The starting design is a nanobody against the bacterial enamine deaminase RidA.

Nanobody: EVQLLESGGGLVQPGGSLRLSCAASGRISDMSALAWFRQAPGKERELVSEISKLGNTRYADSVKGRFTISRDNSKNTLYLQMNSLKPEDTAVYYCNALDELEYETVEYWGQGTLVTVSS

Target: MGKKTLNPEGMPIPRGSYCQVAIAKPGRMVFIAGNTASDPEGNVVGVGDIRAQTRYTLEKLKRGVEAAGGTVQDIVSMTVFTTDARYHPAVNEVRREFLGSDFPTSTMVQIVALARPELLVEINAIAVVPESAVKDD

This is the structural model for those sequences.
């Protein structure tokens, strides 16, 4: 409800867990910092396991948007950094199951390194939480 | 290598129903997603519906509430139940399977089955 997704004519149909264009209704913009598979004690969850790290990272993004009163469906855009472009299909599969539908826009790129060598993926997000969810109706 | 073969297309009156089937030569339970696409004359191909490995479904807005995607892993078959059909549903319908492996994405396509909705 908070966003509409579309695939403009002439753009490739996305088969990954993203959309080409997301249009958000007016609402509160929520900026969620890049998150990785570090737990509150600083330990890396899922060492060597891109799927486990992606799932943990997405759970942290979910906590972030929920703290702002939204849901994962209110996320309109994600930027995904991986240490190896060959991980991108696995990230897409985990994200597909995590989000279910109404996927955000996405940039997914390989970078040289994350903050720690055990980290394989980092994701930030922008969400727009509809004002109607806060009203007395 | 996975081969996909659609069936169940045909001519139907507006308001009618059809059930498309897609038989696969490989195990569909291993695929990240299975989908139906369609291409109407003079139009670009579009996603109609998708079902993920764990059963999450999504639909194009134009078919929500009328079409239901499902699969039977034991019969290795994907289905599309199409109800309340409209002339704008006329298209060639394609079965698609997607496997998002750790180091590559593999996509398989069927040859298509024609659905014609006309009075």
């Amino acid at each position: 409800m908070g966003k509409k997704t579309l695939n403009p004519e002439g753009m490739p149909i996305p088969r990954g867990s993203y959309c080409q264009v997301a249009i958000a209704k007016p609402g509160r913009m929520v900026f969620i910092a890049g998150n990785t598979a570090s737990d509150p004690e600083g330990n890396v969850v899922g060492v060597g396991d891109i799927r486990a790290q992606t799932r943990y990272t997405l759970e942290k993004l979910k906590r972030g948007v929920e703290a702002a009163g939204g849901t994962v469906q209110d996320i309109v855009s994600m930027t995904v950094f991986t240490t190896d472009a060959r991980y991108h299909p696995a990230v897409n599969e985990v994200r597909r199951e995590f989000l279910g539908s109404d996927f955000p826009t996405s940039t997914m790129v390989q970078i040289v390194a994350l903050a720690r060598p055990e980290l394989l993926v980092e994701i930030n997000a922008i969400a727009v939480v509809p004002e109607s969810a806060v009203k007395d109706d | 290598e996975v081969q996909l073969l659609e069936s169940g297309g045909g001519l139907v009156q507006p308001g009618g129903s059809l059930r498309l089937s897609c038989a696969a030569s490989g195990r569909i339970s291993d695929m990240s997603a299975l989908a139906w696409f369609r291409q109407a004359p003079g139009k670009e191909r579009e996603l109609v519906s998708e079902i993920s490995k764990l059963g999450n479904t999504r639909y194009a807005d134009s078919v929500k509430g009328r079409f239901t995607i499902s699969r039977d892993n034991s019969k290795n078959t994907l289905y599309l139940q199409m109800n309340s059909l409209k002339p704008e549903d006329t298209a060639v319908y394609y079965c698609n399977a997607l496997d998002e492996l750790e180091y590559e994405t593999v996509e398989y396509w069927g040859q298509g089955t024609l659905v014609t909705v006309s009075s």

All structures and binding outcomes here are computed, with nothing measured experimentally. Numbering is sequential along each chain, not by antibody convention, and residues are the binder's unless labelled as the target's.

CDR1 and CDR2 lie against a helix bearing target Glu93, Arg96 and Glu97. From CDR3, Glu100 reaches the same helix and Tyr103 rests against target Arg86. Framework Phe37, CDR2 Glu50 and CDR3 Asn96, Leu98 and Glu107 surround a loop residue, target Arg15.

Each variant is compared with its parent, the best design so far.

## Variant 1

Do p.Asn96Ser and p.Glu102Thr in CDR3 raise, lower or preserve binding?

Result: They raise predicted binding greatly, making this the parent. The smaller Ser96 keeps the hydrogen bond to target Arg15, although Glu50 loses its salt bridge there. Position 102 trades contact with target Ile50 for a hydrogen bond to target Arg51. Neither mutation can be credited alone.

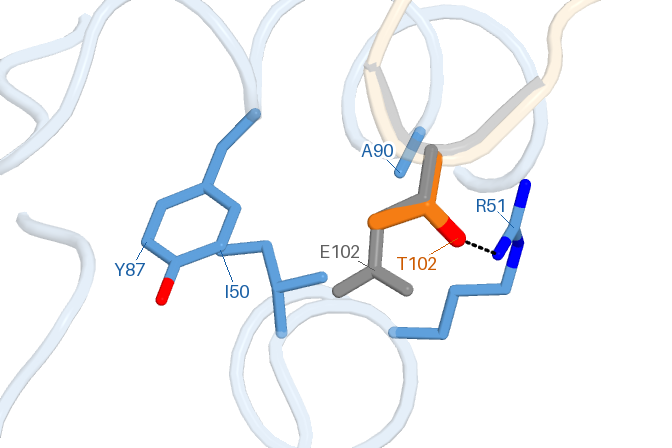
p.Glu102Thr, old side chain gray and new orange, with target Ile50 and Arg51 in blue. Only one of the repeated predictions is pictured each time, with dashes for its possible hydrogen bonds; some don't hold up in repeat predictions, and the text doesn't count them.

## Variant 2

How would you describe the impact of p.Leu54Ile in CDR2 with p.Thr102Val?

Result: Negative, the prediction suggests. Position 54 loses its backbone hydrogen bond to target Glu97, and Asn56 loses its bonds there too. Valine, lacking threonine's hydroxyl, gives up the bond to target Arg51.

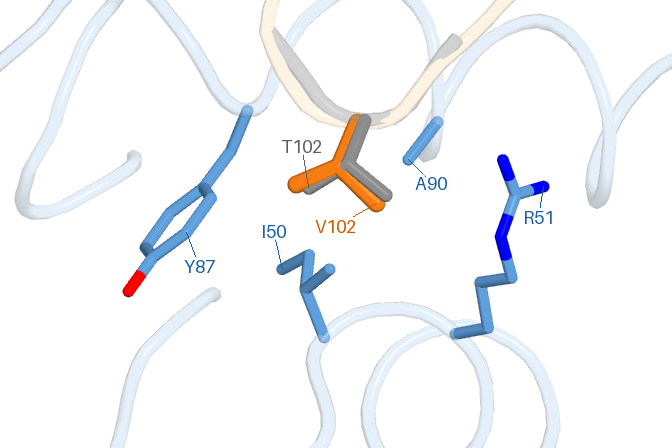
p.Thr102Val with target Ile50 and Arg51.

## Variant 3

How do you rate p.Ala35Thr in CDR1 with p.Thr102Glu?

Result: Beneficial, as modelled, and this becomes the parent. Thr35 only grazes target Arg15, and restoring Glu102 removes the bond to target Arg51, so the contacts leave the gain unexplained. Thr102 is evidently dispensable.

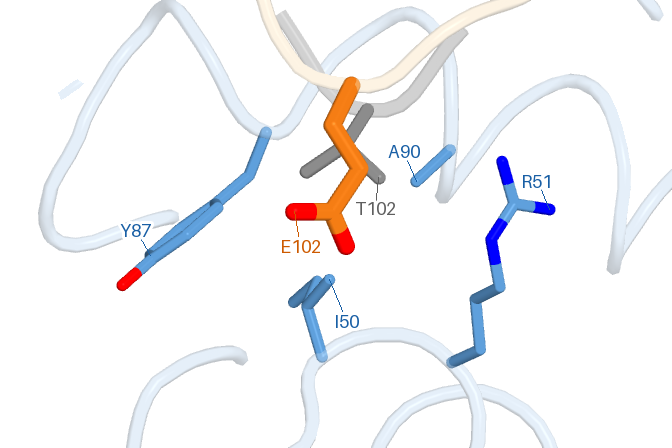
p.Thr102Glu with target Ile50 and Arg51.

## Variant 4

What happens when the binder carries p.Lys53Arg in CDR2 and p.Val106Asp in CDR3?

Result: Predicted binding stays about level, and the parent is kept. Arginine, also positive, preserves the salt bridge to target Glu93 and the backbone bond to target Glu97. Position 106 has no lasting target contact either way.

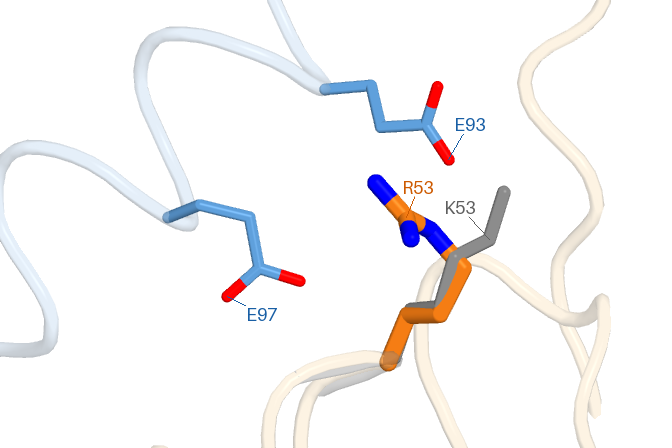
p.Lys53Arg with target Glu93 and Glu97.

## Variant 5

Are p.Arg58Lys in CDR2 and p.Leu101Ile in CDR3 favourable or unfavourable?

Result: Strongly unfavourable for predicted binding. Arg58 lies against target Phe103, which lysine hardly reaches, perhaps because arginine's flat end suits the ring better. Position 101 stays peripheral but may share the blame.

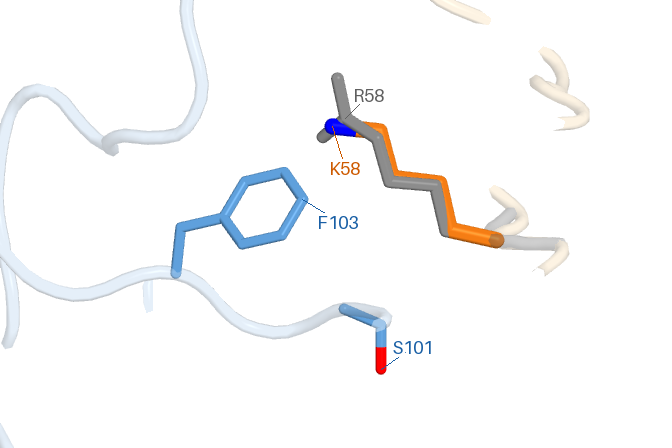
p.Arg58Lys with target Ser101 and Phe103.

## Variant 6

Do p.Leu54Ala and p.Leu101Tyr raise, lower or preserve binding?

Result: They roughly preserve predicted binding, and the parent stands. Ala54 loses packing against target Glu97 but keeps the backbone bond, which may matter more. Tyr101 adds a backbone bond to target Arg51.

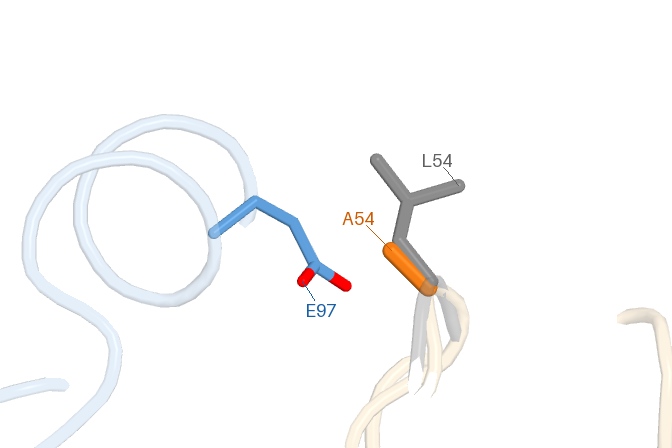
p.Leu54Ala with target Glu97.

## Variant 7

What is the impact of p.Leu98Ser and p.Tyr103Asp in CDR3?

Result: Very negative, as computed. Serine loses most of leucine's contact with target Arg15, while Asp103 still meets target Arg86 but forms no salt bridge. These arginines may prefer large, uncharged partners at these positions.

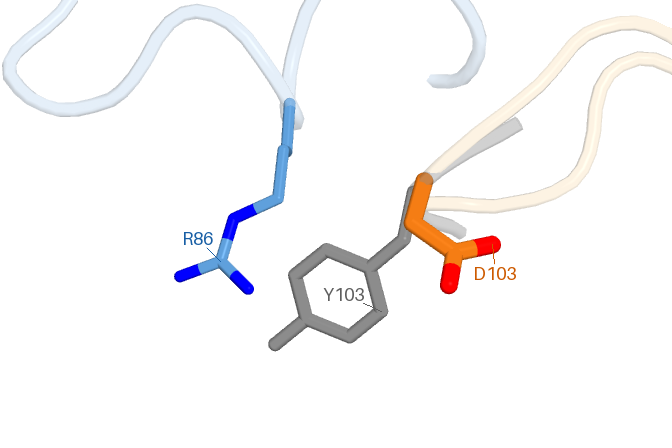
p.Tyr103Asp with target Arg86.

## Variant 8

How does p.Arg58Tyr rate alongside p.Ala97Tyr in CDR3?

Result: It is expected to be a very harmful pair. Tyr58 loses contact with target Phe103, and Tyr97 adds bulk while still only brushing target Arg15.

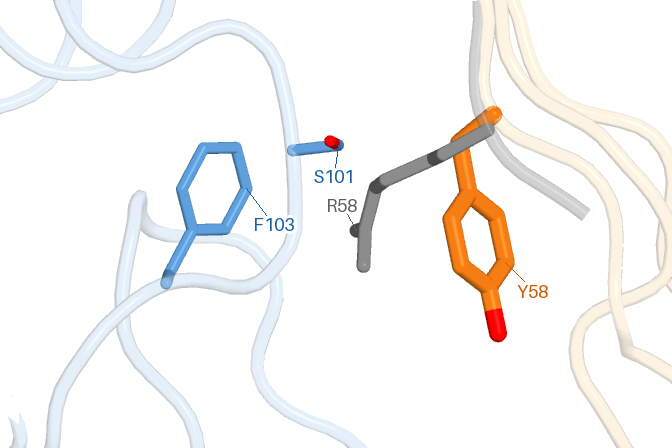
p.Arg58Tyr with target Ser101 and Phe103.

## Variant 9

What happens with p.Leu54Pro and p.Asn56Glu in CDR2?

Result: Predicted binding deteriorates sharply. Positions 52, 53, 54 and 56 all lose their hydrogen bonds to target Glu97. Proline has no backbone NH, and glutamate replaces a donor with a negative charge, so both plausibly suit this acid poorly.

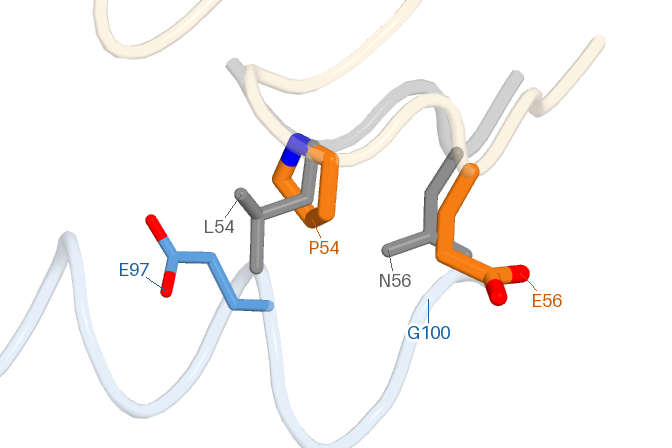
p.Leu54Pro and p.Asn56Glu with target Glu97 and Gly100.

## Variant 10

Are p.Ser96His and p.Leu101Ile favourable or unfavourable?

Result: Highly unfavourable, as modelled. Target Arg15 loses its hydrogen bond with position 96 and its packing against Phe37, though it now leans on Glu107. Histidine may crowd the site. Ile101 makes little contact, but its effect cannot be separated.

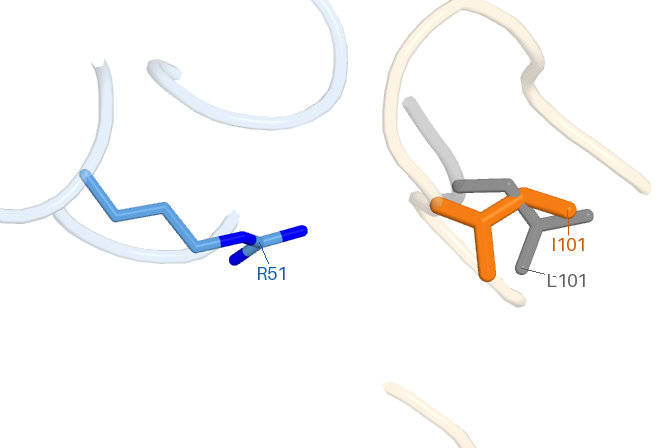
p.Leu101Ile with target Arg51.

## Variant 11

Do p.Ala33Tyr, in CDR1, and p.Leu54Met raise, lower or preserve binding?

Result: They lower predicted binding greatly. The binder cannot be placed reliably, so its new contacts are unknown. Ala33 sits against target Arg96 in the parent, where tyrosine may not fit.

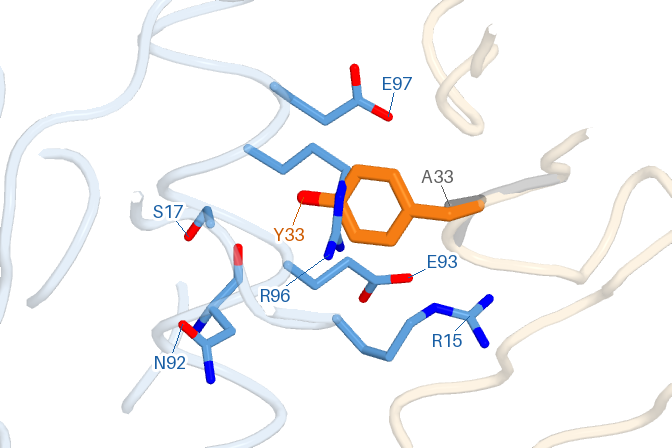
p.Ala33Tyr laid onto the parent's pose, with target Arg15, Glu93, Arg96 and Glu97.

## Variant 12

How would you describe the impact of p.Leu98Arg and p.Tyr103Arg?

Result: Strongly negative, by prediction. Both positions keep their packing, Arg98 bonds to the backbone of target Arg15, and Arg103 forms a salt bridge with target Asp84. However, they bring positive charge near target Arg15, Arg96 and Arg86, and repulsion probably outweighs the gains.

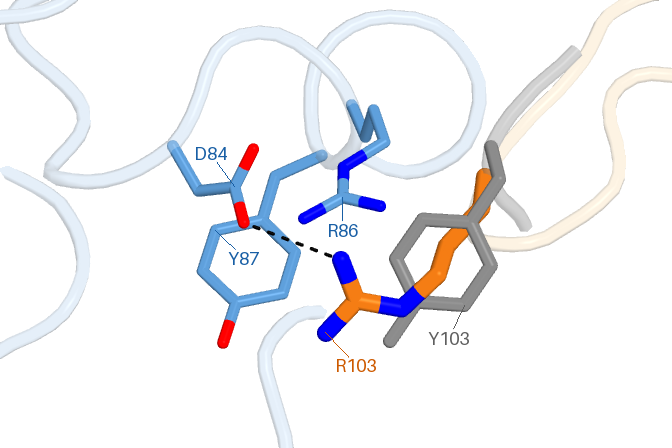
p.Tyr103Arg with target Asp84, Arg86 and Tyr87.

## Variant 13

How do you rate p.Asn56Gly with p.Glu102Asp?

Result: Very harmful to computed binding. Glycine gives up Asn56's hydrogen bonds to target Glu97 and its contact with target Gly100. A new salt bridge from Asp102 to target Arg51 apparently cannot compensate.

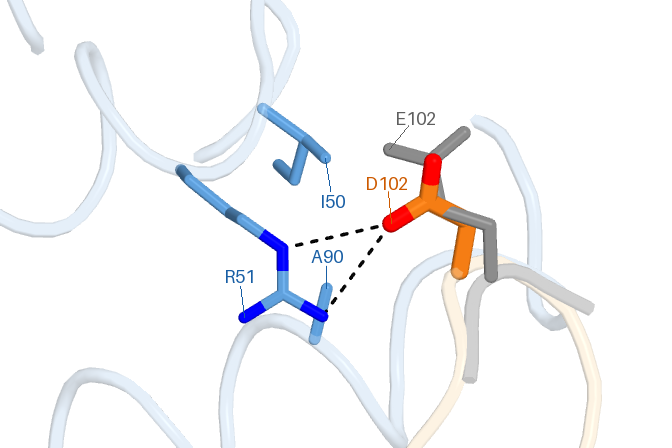
p.Glu102Asp with target Ile50, Arg51 and Ala90.

## Variant 14

What happens when CDR3 carries p.Asp99Arg and p.Leu101Gly?

Result: Predicted binding improves, making this the parent. Before and after, position 99 has no stable target contact and position 101 merely skims target Arg51, Pro89 and Ala90. The contacts offer no explanation, though altered loop flexibility might.

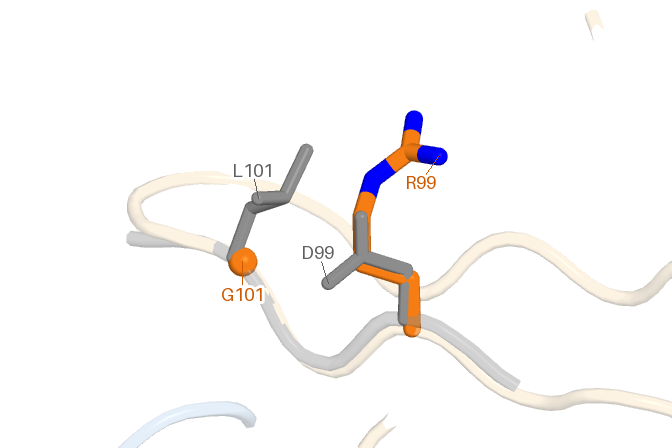
p.Asp99Arg and p.Leu101Gly, with no target residue near enough to draw.

## Variant 15

Are p.Arg58Asn and p.Gly101Tyr favourable or unfavourable?

Result: Unfavourable, as predicted. The shorter Asn58 loses contact with target Phe103 and scarcely reaches target Ser101. Tyr101 remains peripheral, and Ser32 loses its hydrogen bond to target Glu93.

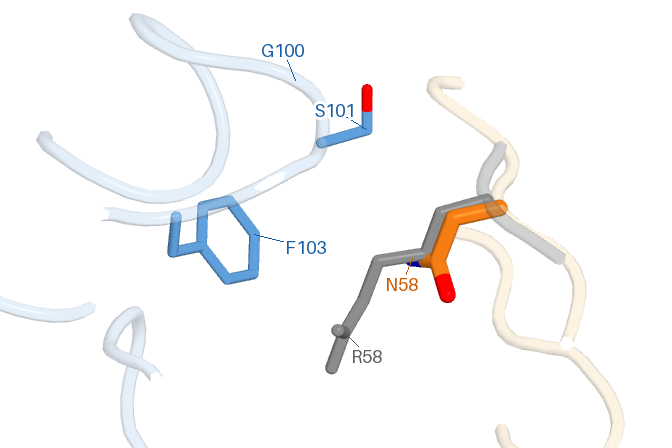
p.Arg58Asn with target Ser101 and Phe103.

## Variant 16

Do p.Glu50Arg and p.Arg58Lys in CDR2 raise, lower or preserve binding?

Result: They lower predicted binding sharply, leaving no trustworthy model of the complex. In the parent, Glu50 forms a salt bridge with target Arg96, so reversing its charge probably causes repulsion. Replacing Arg58 beside target Phe103 may also contribute.

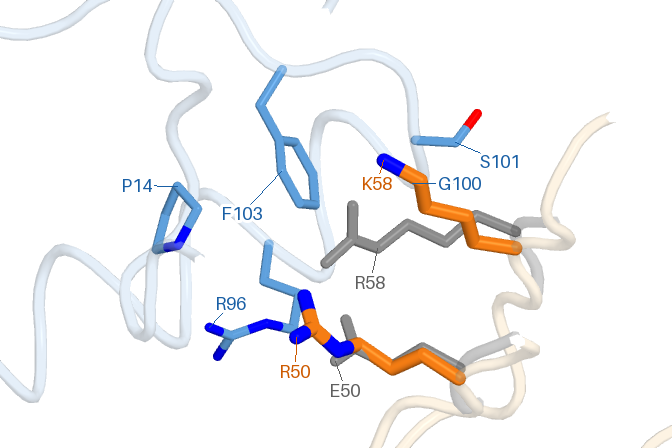
p.Glu50Arg and p.Arg58Lys with target Arg96, Ser101 and Phe103.

## What the target wants

Variant 14 is the best design, with far better predicted binding than the start. It carries p.Ala35Thr, p.Asn96Ser, p.Asp99Arg and p.Leu101Gly.

Sequence: EVQLLESGGGLVQPGGSLRLSCAASGRISDMSALTWFRQAPGKERELVSEISKLGNTRYADSVKGRFTISRDNSKNTLYLQMNSLKPEDTAVYYCSALREGEYETVEYWGQGTLVTVSS

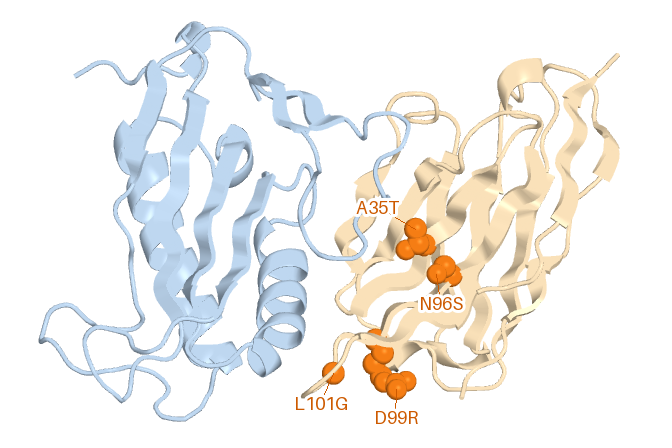
The final complex, target pale blue and binder pale orange, with side chains that differ from the start as orange spheres.

Mutations come in pairs here, so preferences at single positions are inferences. Along the helix, the predictions favour hydrogen-bond donors around target Glu97: Ser52, Asn56 and the backbone at 53 and 54. They also favour Ser32 and a positive residue at 53 for target Glu93, and acidic Glu50 and Glu100 with a small Ala33 for target Arg96.

Around target Arg15, they favour Phe37 and Leu98 for packing, a small polar residue at 96 and acidic Glu107. Arg58 suits target Phe103, and Tyr103 suits target Arg86. Thr35, Arg99 and Gly101 accompany gains despite little or no contact.

The predictions argue against bulk at 33, 96 or 97, positive charge at 50, 98 or 103, proline or isoleucine at 54, and replacing Asn56 or Arg58. A new salt bridge does not by itself promise better predicted binding.